# Side-chain chemistry of a minibinder against a phage virion morphogenesis protein

The surface covered on this target, a phage virion morphogenesis protein from Bacteroidota, runs along its N-terminal helices, across a hydrophobic patch shared with its C-terminal helices, and onto an exposed β-strand edge. The 79-residue starting binder meets it with helices and a pair of strands.

Target sequence: MAKNFRDFARDLSRRMTDVERTIRRDVPVYLAVAWERMKDANFSAQGFVRGGTANPRWPPRKKETHLSKGKRILHSTGLLQNSVRFTPGNSQVRGWVDLGKVPYARVHNEGGAVHQNVMPFSRRTRGGTVQVRGFSRTLKFPARQYLGPSPDIFKAAQKDIADDVYGSSFWV

Starting binder: MSKEFFEEFPEAMKKVFFKLQSVEFEKNGDEYIIRVKFHKKKLKKFYKKIQKEFGDKPNKGFDEKILKSLIKVLKKELK

Predicted starting complex, target first:
């Protein structure tokens, strides 16, 4: 603890430099954890959680149907939820999705239409294998926001940041 | 030093530092970004106010009354 004002001023100046370092290195880690927890809460509640409740709730999930063109669309909530990643970095956190696994992740979050070019393929039928010509179509998706702006993320991380980053050792 | 002081000063500084931080959301293509900012100009403004109030007494020791006044100044500057 500083004994006089001159010592306090030097200590606080050092603390300011330390705060800038913690914002670059440490705070993003806590925000990433908090953001991931909120993402999981959004899927559990089937809606974007704000203040402890989902509002609005996502549109009810229609049973996924296999496309009549012989390809299965794997956009279940479990696959999408497990493909959302949070990468802490220098003064930031990236929230992203493995697009190789879930190519329509953005459209699921925001809603909208996607133009799809379907390549020619073979399909099994009762009478044997049939060749299906390539075609184009528009897929429409309701919005099911799992990622977005939320003041709750920083609020949820606040206690852990205060205890671990700005704890008693930081003020020594 | 009283027990209340040792608890009060760290809590006041935590509140100050949380008021100096903010987050901004950014959308970049298919990704979302939370950027963390530190508003160090507000802390420098606090330094200048502390120097103005206590600068003619640089070696004056801290007692409980002075430290409580310092915590009040800290809280006031960050409103």
């Amino acid at each position: 603890m500083a004994k006089n004002f001159r010592d306090f001023a030097r200590d606080l100046s050092r603390r300011m430099t330390d705060v800038e370092r913690t914002i670059r290195r440490d705070v993003p880690v806590y925000l990433a954890v908090a953001w991931e927890r909120m993402k999981d809460a959004n899927f559990s509640a089937q809606g974007f959680v704000r203040g402890g409740t989902a509002n609005p709730r996502w549109p009810p999930r229609k049973k996924e149907t296999h496309l009549s063109k012989g390809k299965r669309i794997l956009h279940s909530t479990g696959l999408l939820q497990n493909s959302v990643r949070f990468t802490p970095g220098n003064s930031q956190v990236r929230g992203w999705v493995d697009l190789g696994k879930v190519p329509y992740a953005r459209v699921h979050n925001e809603g909208g239409a996607v133009h799809q070019n379907v390549m020619p393929f073979s399909r099994r039928t009762r009478g044997g294998t049939v060749q299906v010509r390539g075609f184009s179509r528009t897929l429409k998706f309701p919005a099911r926001q799992y990622l977005g702006p939320s003041p709750d993320i920083f609020k949820a991380a606040q206690k852990d940041i205060a205890d671990d980053v700005y704890g008693s050792s930081f003020w020594v | 030093m009283s027990k209340e002081f040792f608890e009060e000063f760290p809590e006041a500084m935590k509140k100050v530092f949380f008021k100096l931080q903010s987050v901004e959301f950014e959308k970049n293509g298919d990704e979302y970004i939370i950027r963390v900012k530190f508003h160090k100009k507000k802390l420098k403004k606090f330094y200048k106010k502390i120097q103005k109030e206590f600068g003619d007494k640089p070696n004056k020791g801290f007692d409980e009354k002075i430290l409580k006044s310092l915590i009040k100044v800290l809280k006031k500057e960050l409103k």

All structures, and every gain or loss in binding, come from computation and have not been checked by experiment. Each mutant is compared with the reference, the best design up to that point. Residues belong to the binder unless labelled as the target's.

## F18→K, Y47→W and F62→P

This mutant is about as likely to bind as the starting design, by the model, and is not kept. In helix 1, F18 covers target F154, Q158, I161 and A162, whereas lysine reaches only the glutamine. In helix 2, W47 trades target A9 for M16. Loop residue F62 loses nearly all contact with the target's N-terminus as proline. The losses may be cheap, or the tryptophan may offset them.

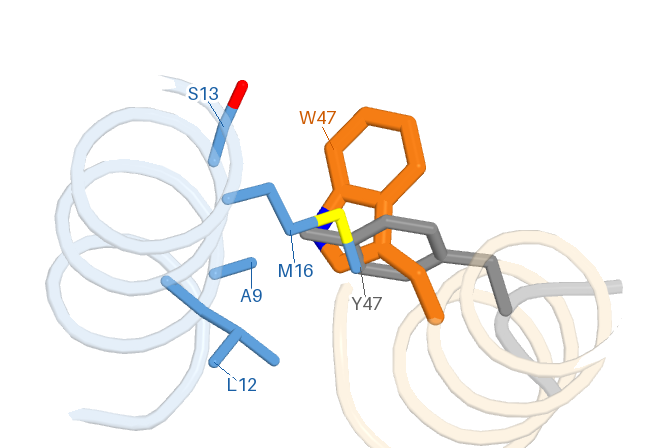
Y47→W beside target A9, L12, S13 and M16, with the old side chain gray, the new one orange and target residues blue. These views use one predicted model apiece and draw its polar contacts as dashes; only those that persist from model to model count as bonds in the text.

## M13→L and G61→P

Predicted affinity is essentially unchanged, so the starting design remains the reference. Leucine at position 13 of helix 1 rests on target W171 just as methionine does. Loop position 61 only grazes target K3 and N4 with either residue.

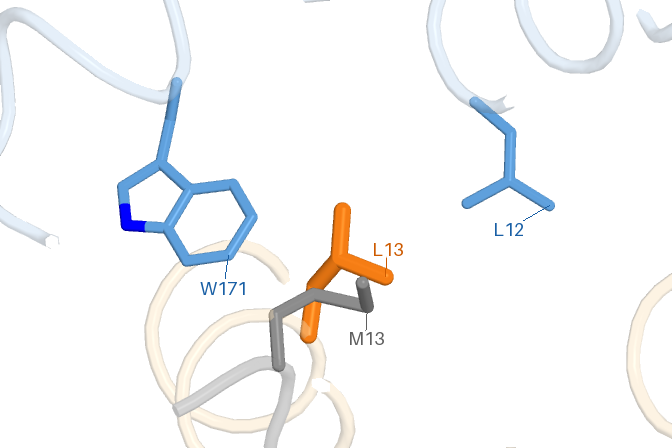
M13→L with target L12 and W171.

## F18→M, F25→W and N59→D

Together these substitutions are predicted to stabilize the complex, and the mutant becomes the reference. M18 gives up target F154 but reaches Y166. In strand 1, the larger ring of W25 keeps target P149, S150 and I153 and adds W35 and G148. Loop residue D59 turns a hydrogen bond with target R6 into a salt bridge. Fuller packing and charge pairing are both plausible contributors, and neither is tested alone.

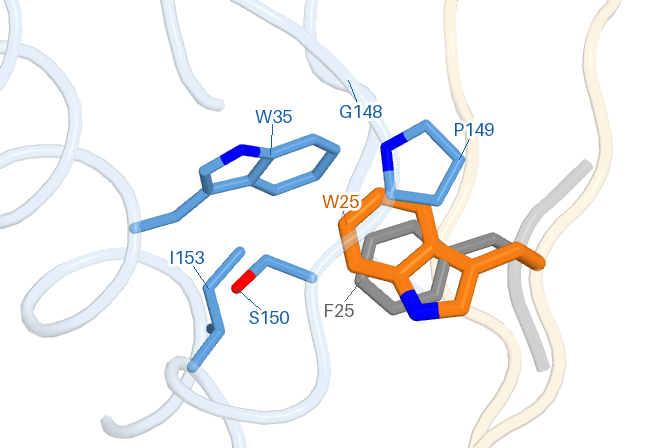
F25→W among target W35, G148, P149, S150 and I153.

## E24→K and E31→D

The model finds this mutant about as likely to bind as the reference, which stays. Position 24 of strand 1 has no lasting target contact with either charge. In strand 2, D31 retains the glutamate's salt bridge to target R94 and its contact with W96, so a shorter acid seems sufficient.

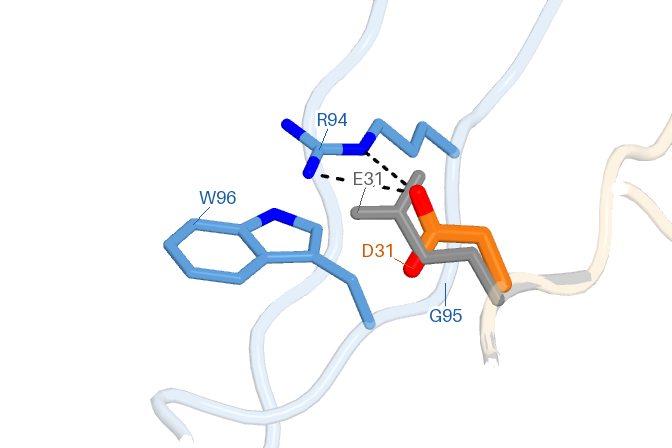
E31→D next to target R94, G95 and W96.

## Q21→A, E31→D and F62→H

No appreciable change in affinity is expected, and these substitutions are dropped. D31 again pairs with target R94. In strand 1, alanine removes the Q21 hydrogen bond to target Y166, while H62 lets go of target K3, N4, F5 and F8. Two different replacements for F62 have now been tolerated, suggesting that its extensive contacts contribute less than their appearance implies.

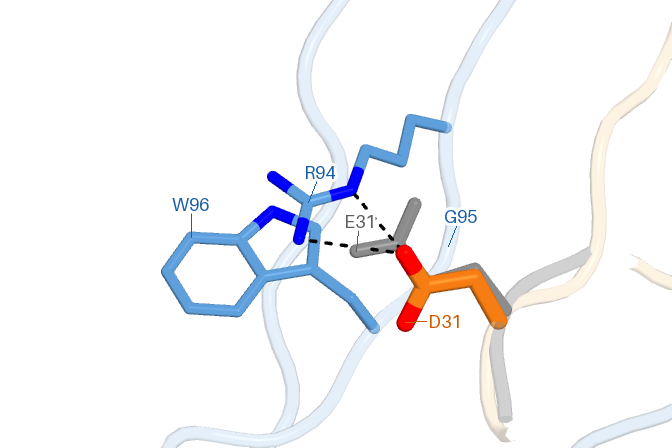
E31→D in this mutant, with target R94, G95 and W96.

## P10→I, V36→A and K60→L

This combination is expected to enhance affinity and is carried forward as the reference. I10 settles against target W171, which proline only brushes, and removing a proline may also steady helix 1. In strand 2, A36 still touches target I23 and V27 and keeps the backbone hydrogen bond to target S91. Loop position 60 remains peripheral. The isoleucine offers the most obvious explanation, but the credit cannot be divided.

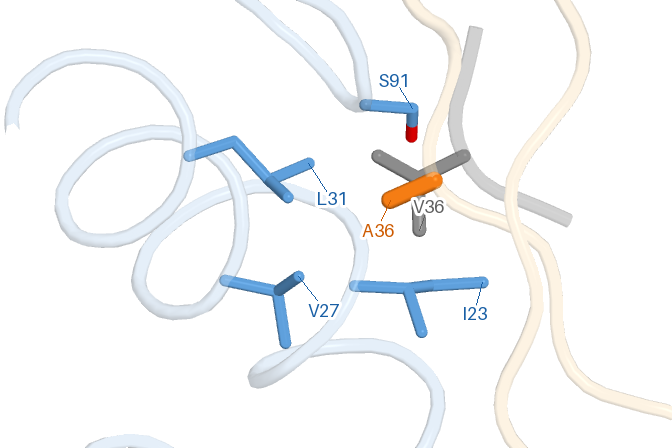
V36→A near target I23, V27, L31 and S91.

## F17→Y, L43→F and F54→A

These substitutions are predicted to destabilize the complex and are discarded. F17 in helix 1 lies among target V19, Y166, F170 and W171; as the binder shifts, tyrosine holds none of them. Its hydroxyl may be unwelcome in that nonpolar patch. In helix 2, F43 and A54 keep their respective partners, target M16 and F5, although their very different sizes could also disturb the fit.

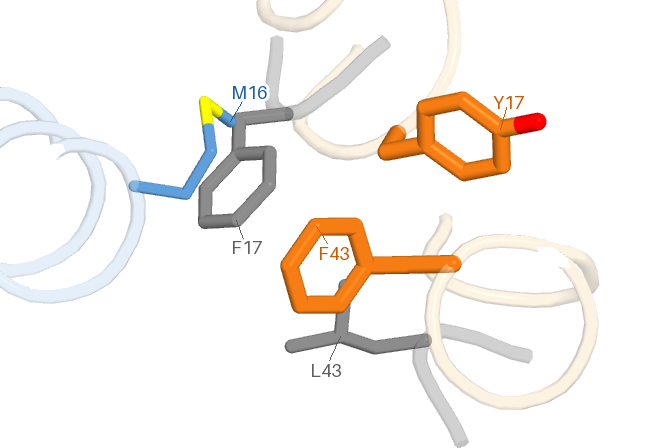
F17→Y and L43→F with target M16, the old binder overlaid on the new pose.

## K27→F, R35→Y and L70→R

By the model, this mutant is far less likely to bind, and the reference stands. The binder adopts a different pose. Its strands lose the K27 salt bridge to target E110 and the R35 hydrogen bond to target Q92, with the new rings making packing contacts instead. In helix 3, L70 lies against target F5, but arginine pairs with target D164. Losing polar anchors while charging a nonpolar position could explain the rearrangement.

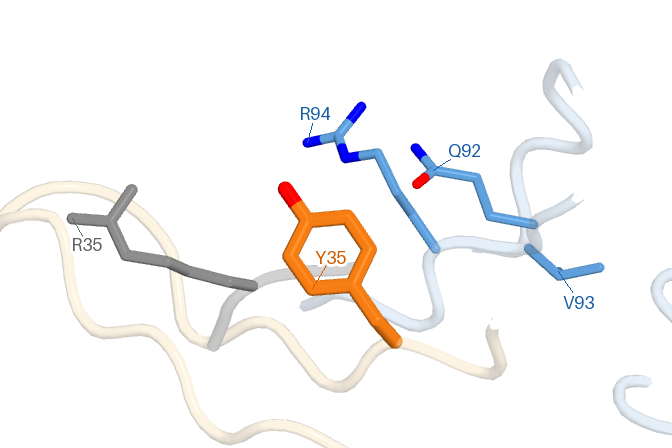
R35→Y by target Q92, V93 and R94, the old binder overlaid on the new pose.

## F6→R, V23→I and K44→H

Computed affinity stays about level, leaving the reference in place. R6 in helix 1 touches target M1 as phenylalanine does, and position 44 in helix 2 remains marginal to target M16. In strand 1, I23 preserves the valine's contacts with target L31 and F154, so there appears to be room for an extra carbon.

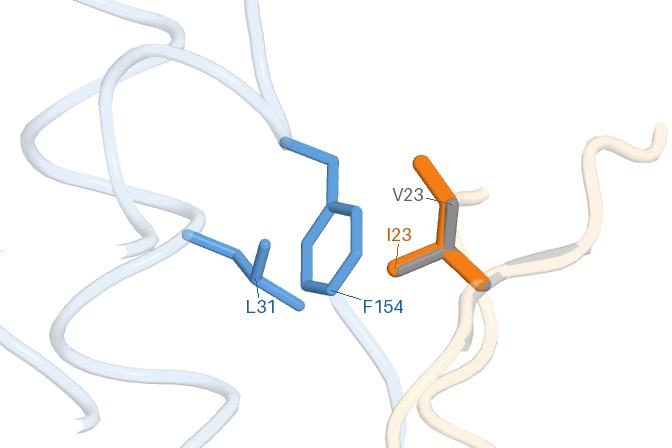
V23→I against target L31 and F154.

## V23→L, I33→T and F54→M

This set is expected to reduce affinity and is not adopted. The contacts explain little: L23 keeps target L31 and F154, T33 in strand 2 keeps target Q92, and M54 keeps target F5 while adding A9. One possibility is that leucine, lacking the β-branch of valine and isoleucine, suits the strand less well.

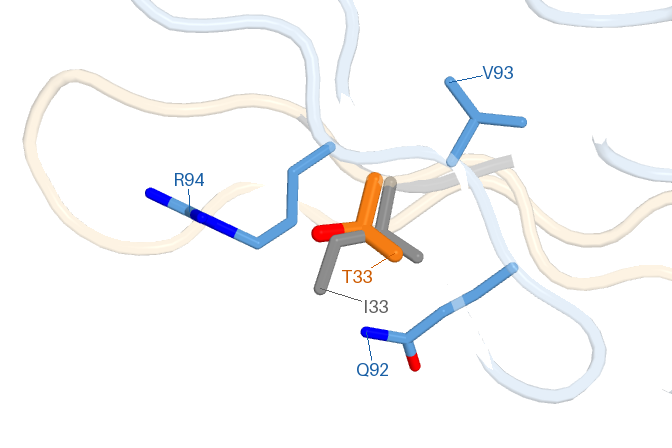
I33→T alongside target Q92, V93 and R94.

## M18→L, D30→I and Y47→H

The model makes binding less likely here, so the reference is retained. The pose shifts, and L18 leaves the methionine's site around target I161 and Y166 for target V19, T22, I23 and V165. In the loop between the strands, I30 gains packing but forfeits the aspartate's salt bridge to target R106. H47 loses target L12 and hydrogen-bonds to S13. The new contacts apparently do not repay those lost.

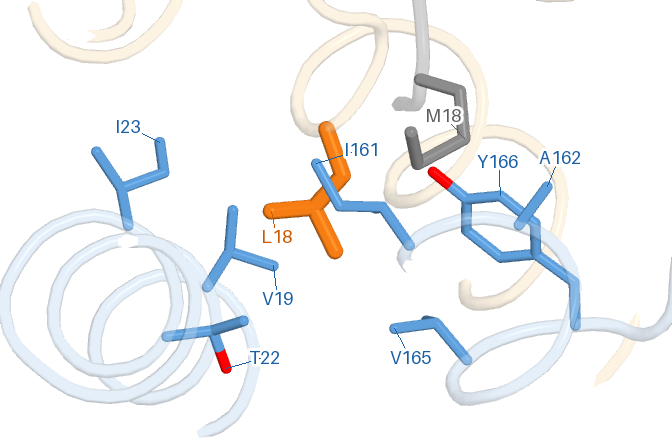
M18→L with target V19, T22, I23, I161, A162, V165 and Y166.

## K14→L, K37→R and L60→T

A large destabilization of the complex is predicted, and the mutant is set aside. K14 in helix 1 rests on target Y166, whereas leucine meets target I23, I161 and A162 in a shifted pose. M13 and F17 lose target W171 and Y166, respectively. Positions 37 and 60 have little or no target contact before or after, so the new hydrophobic residue may be drawing helix 1 out of place.

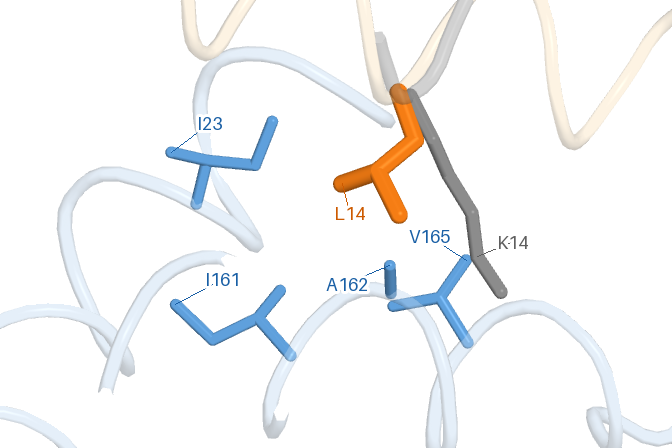
K14→L near target I23, I161, A162 and V165, the old binder overlaid on the new pose.

## Q21→I and A36→P

Affinity is expected to fall with this pair, which is not kept. P36 touches more of the target but loses the backbone hydrogen bond to target S91, consistent with proline having no amide hydrogen. I21 loses the hydrogen bond to target Y166. Since the earlier Q21→A mutant tolerates that loss, broken strand pairing is the likelier cause.

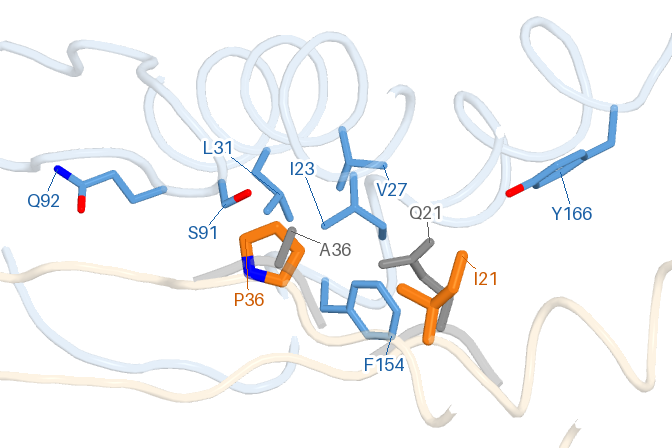
A36→P and Q21→I with target I23, V27, L31, S91, Q92, F154 and Y166.

## Q51→E and P58→V

These substitutions are predicted to stabilize the complex, giving a new reference. Neither makes a firm contact: E51 in helix 2 skims target A9 and S13, and loop residue V58 skims target N4. The binder shifts, bringing F5 onto target F170 and F6 onto target F8, while I10 and M13 leave target W171. The effect is probably indirect, though similar helix 1 changes also occur in less favorable mutants, so the contacts do not settle it.

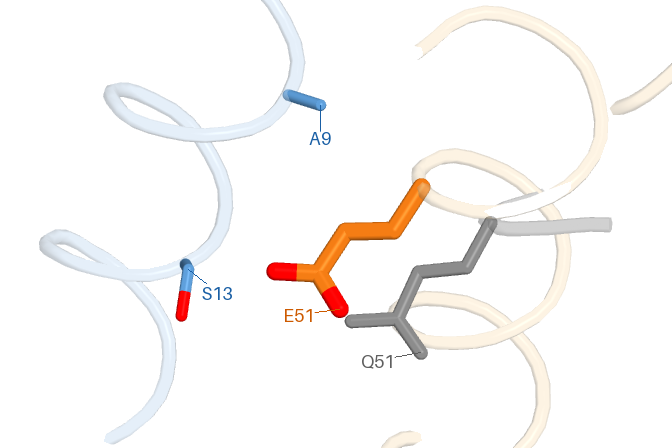
Q51→E near target A9 and S13, the old binder overlaid on the new pose.

## V23→L, N28→E and L43→M

This mutant is much less likely to bind, by the model, and goes no further. L23 adds target Q158 to its partners, E28 in strand 1 stays clear of the target, and position 43 moves from target V19 to M16. The pose shifts, undoing the recent F5 and F6 contacts. Both mutants containing V23→L fare poorly, but neither isolates it.

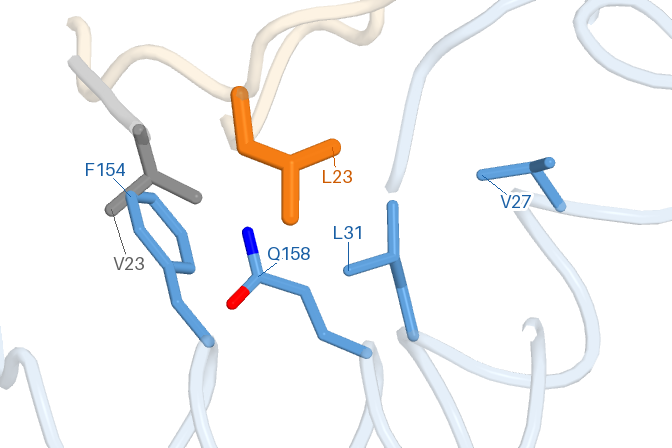
V23→L with target V27, L31, F154 and Q158.

## F17→I and L43→M

The prediction is reduced affinity, so the reference holds. F17 now only grazes target I23, while isoleucine reaches target M16, V19, Y166 and W171. M43 again trades target V19 for M16, and the pose shift again separates F5 from target F170. Extra packing at one position may come at the expense of the wider fit.

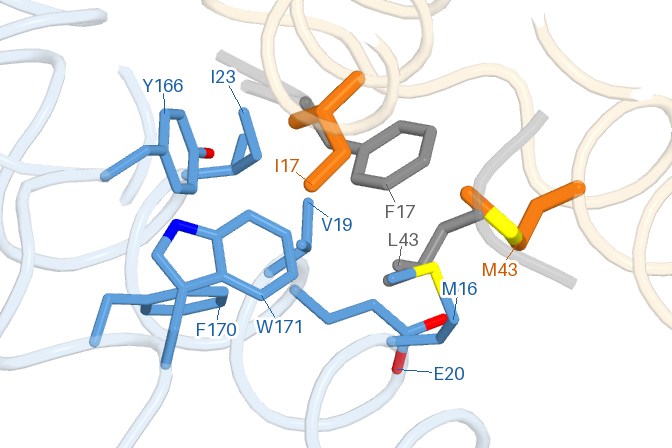
F17→I and L43→M with target M16, V19, E20, I23, Y166, F170 and W171.

## V16→Y, Y32→W and F38→D

A sharp drop in affinity is expected, and none of these substitutions is retained. In strand 2, W32 preserves the tyrosine's packing and its backbone hydrogen bond to target G95. The pose shifts, however, and position 16 in helix 1 loses target W171. Loop residue F38 covers target I23, R24 and V27, but aspartate keeps only the isoleucine. These lost hydrophobic contacts are the more plausible cause.

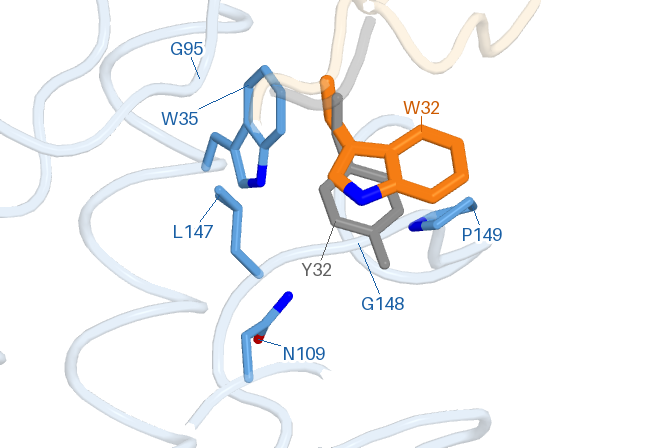
Y32→W among target W35, G95, N109, L147, G148 and P149.

## What this target asks of a binder

The best design carries P10→I, F18→M, F25→W, V36→A, Q51→E, P58→V, N59→D and K60→L. By the model, it is far more likely to bind than the starting design, and its interface is predicted with confidence.

Final binder: MSKEFFEEFIEAMKKVFMKLQSVEWEKNGDEYIIRAKFHKKKLKKFYKKIEKEFGDKVDLGFDEKILKSLIKVLKKELK

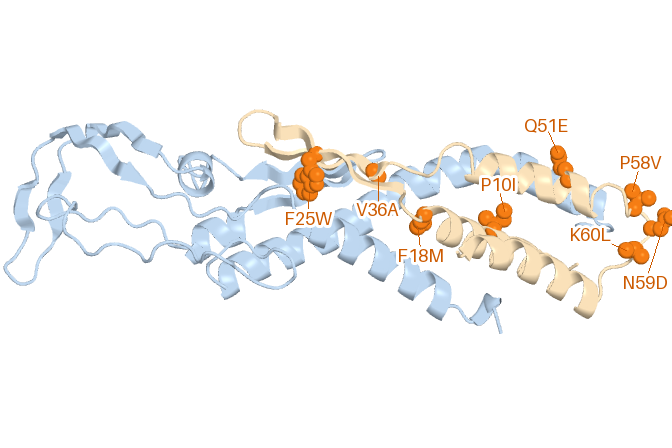
The final complex, with the target pale blue, the binder pale orange and side chains that differ from the start as orange spheres.

The predictions favor intact strand pairing, with binder positions 32, 34 and 36 hydrogen-bonded to the backbone of target G95, V93 and S91. Beside it, they favor large aromatics at 25 and 32 against target W35 and P149, valine or isoleucine at 23 against target L31 and F154, and phenylalanine at 38 over target I23 and V27. The favored polar rim pairs K27 with target E110, D30 with target R106, an acid at 31 with target R94, and R35 with target Q92.

Along the helices, the favored design keeps hydrophobic side chains at 10, 13, 16, 18, 43, 54 and 70, an aromatic at 47, and lysine at 14, now paired with target D18. Positions 24 and 62 appear forgiving.

Most substitutions are tested in groups, so individual preferences remain inferences. With that caveat, the predictions argue against proline in the paired strand, charges at 38 or 70, hydrophobic replacements for the rim's salt bridges, and leucine at 14 or 23.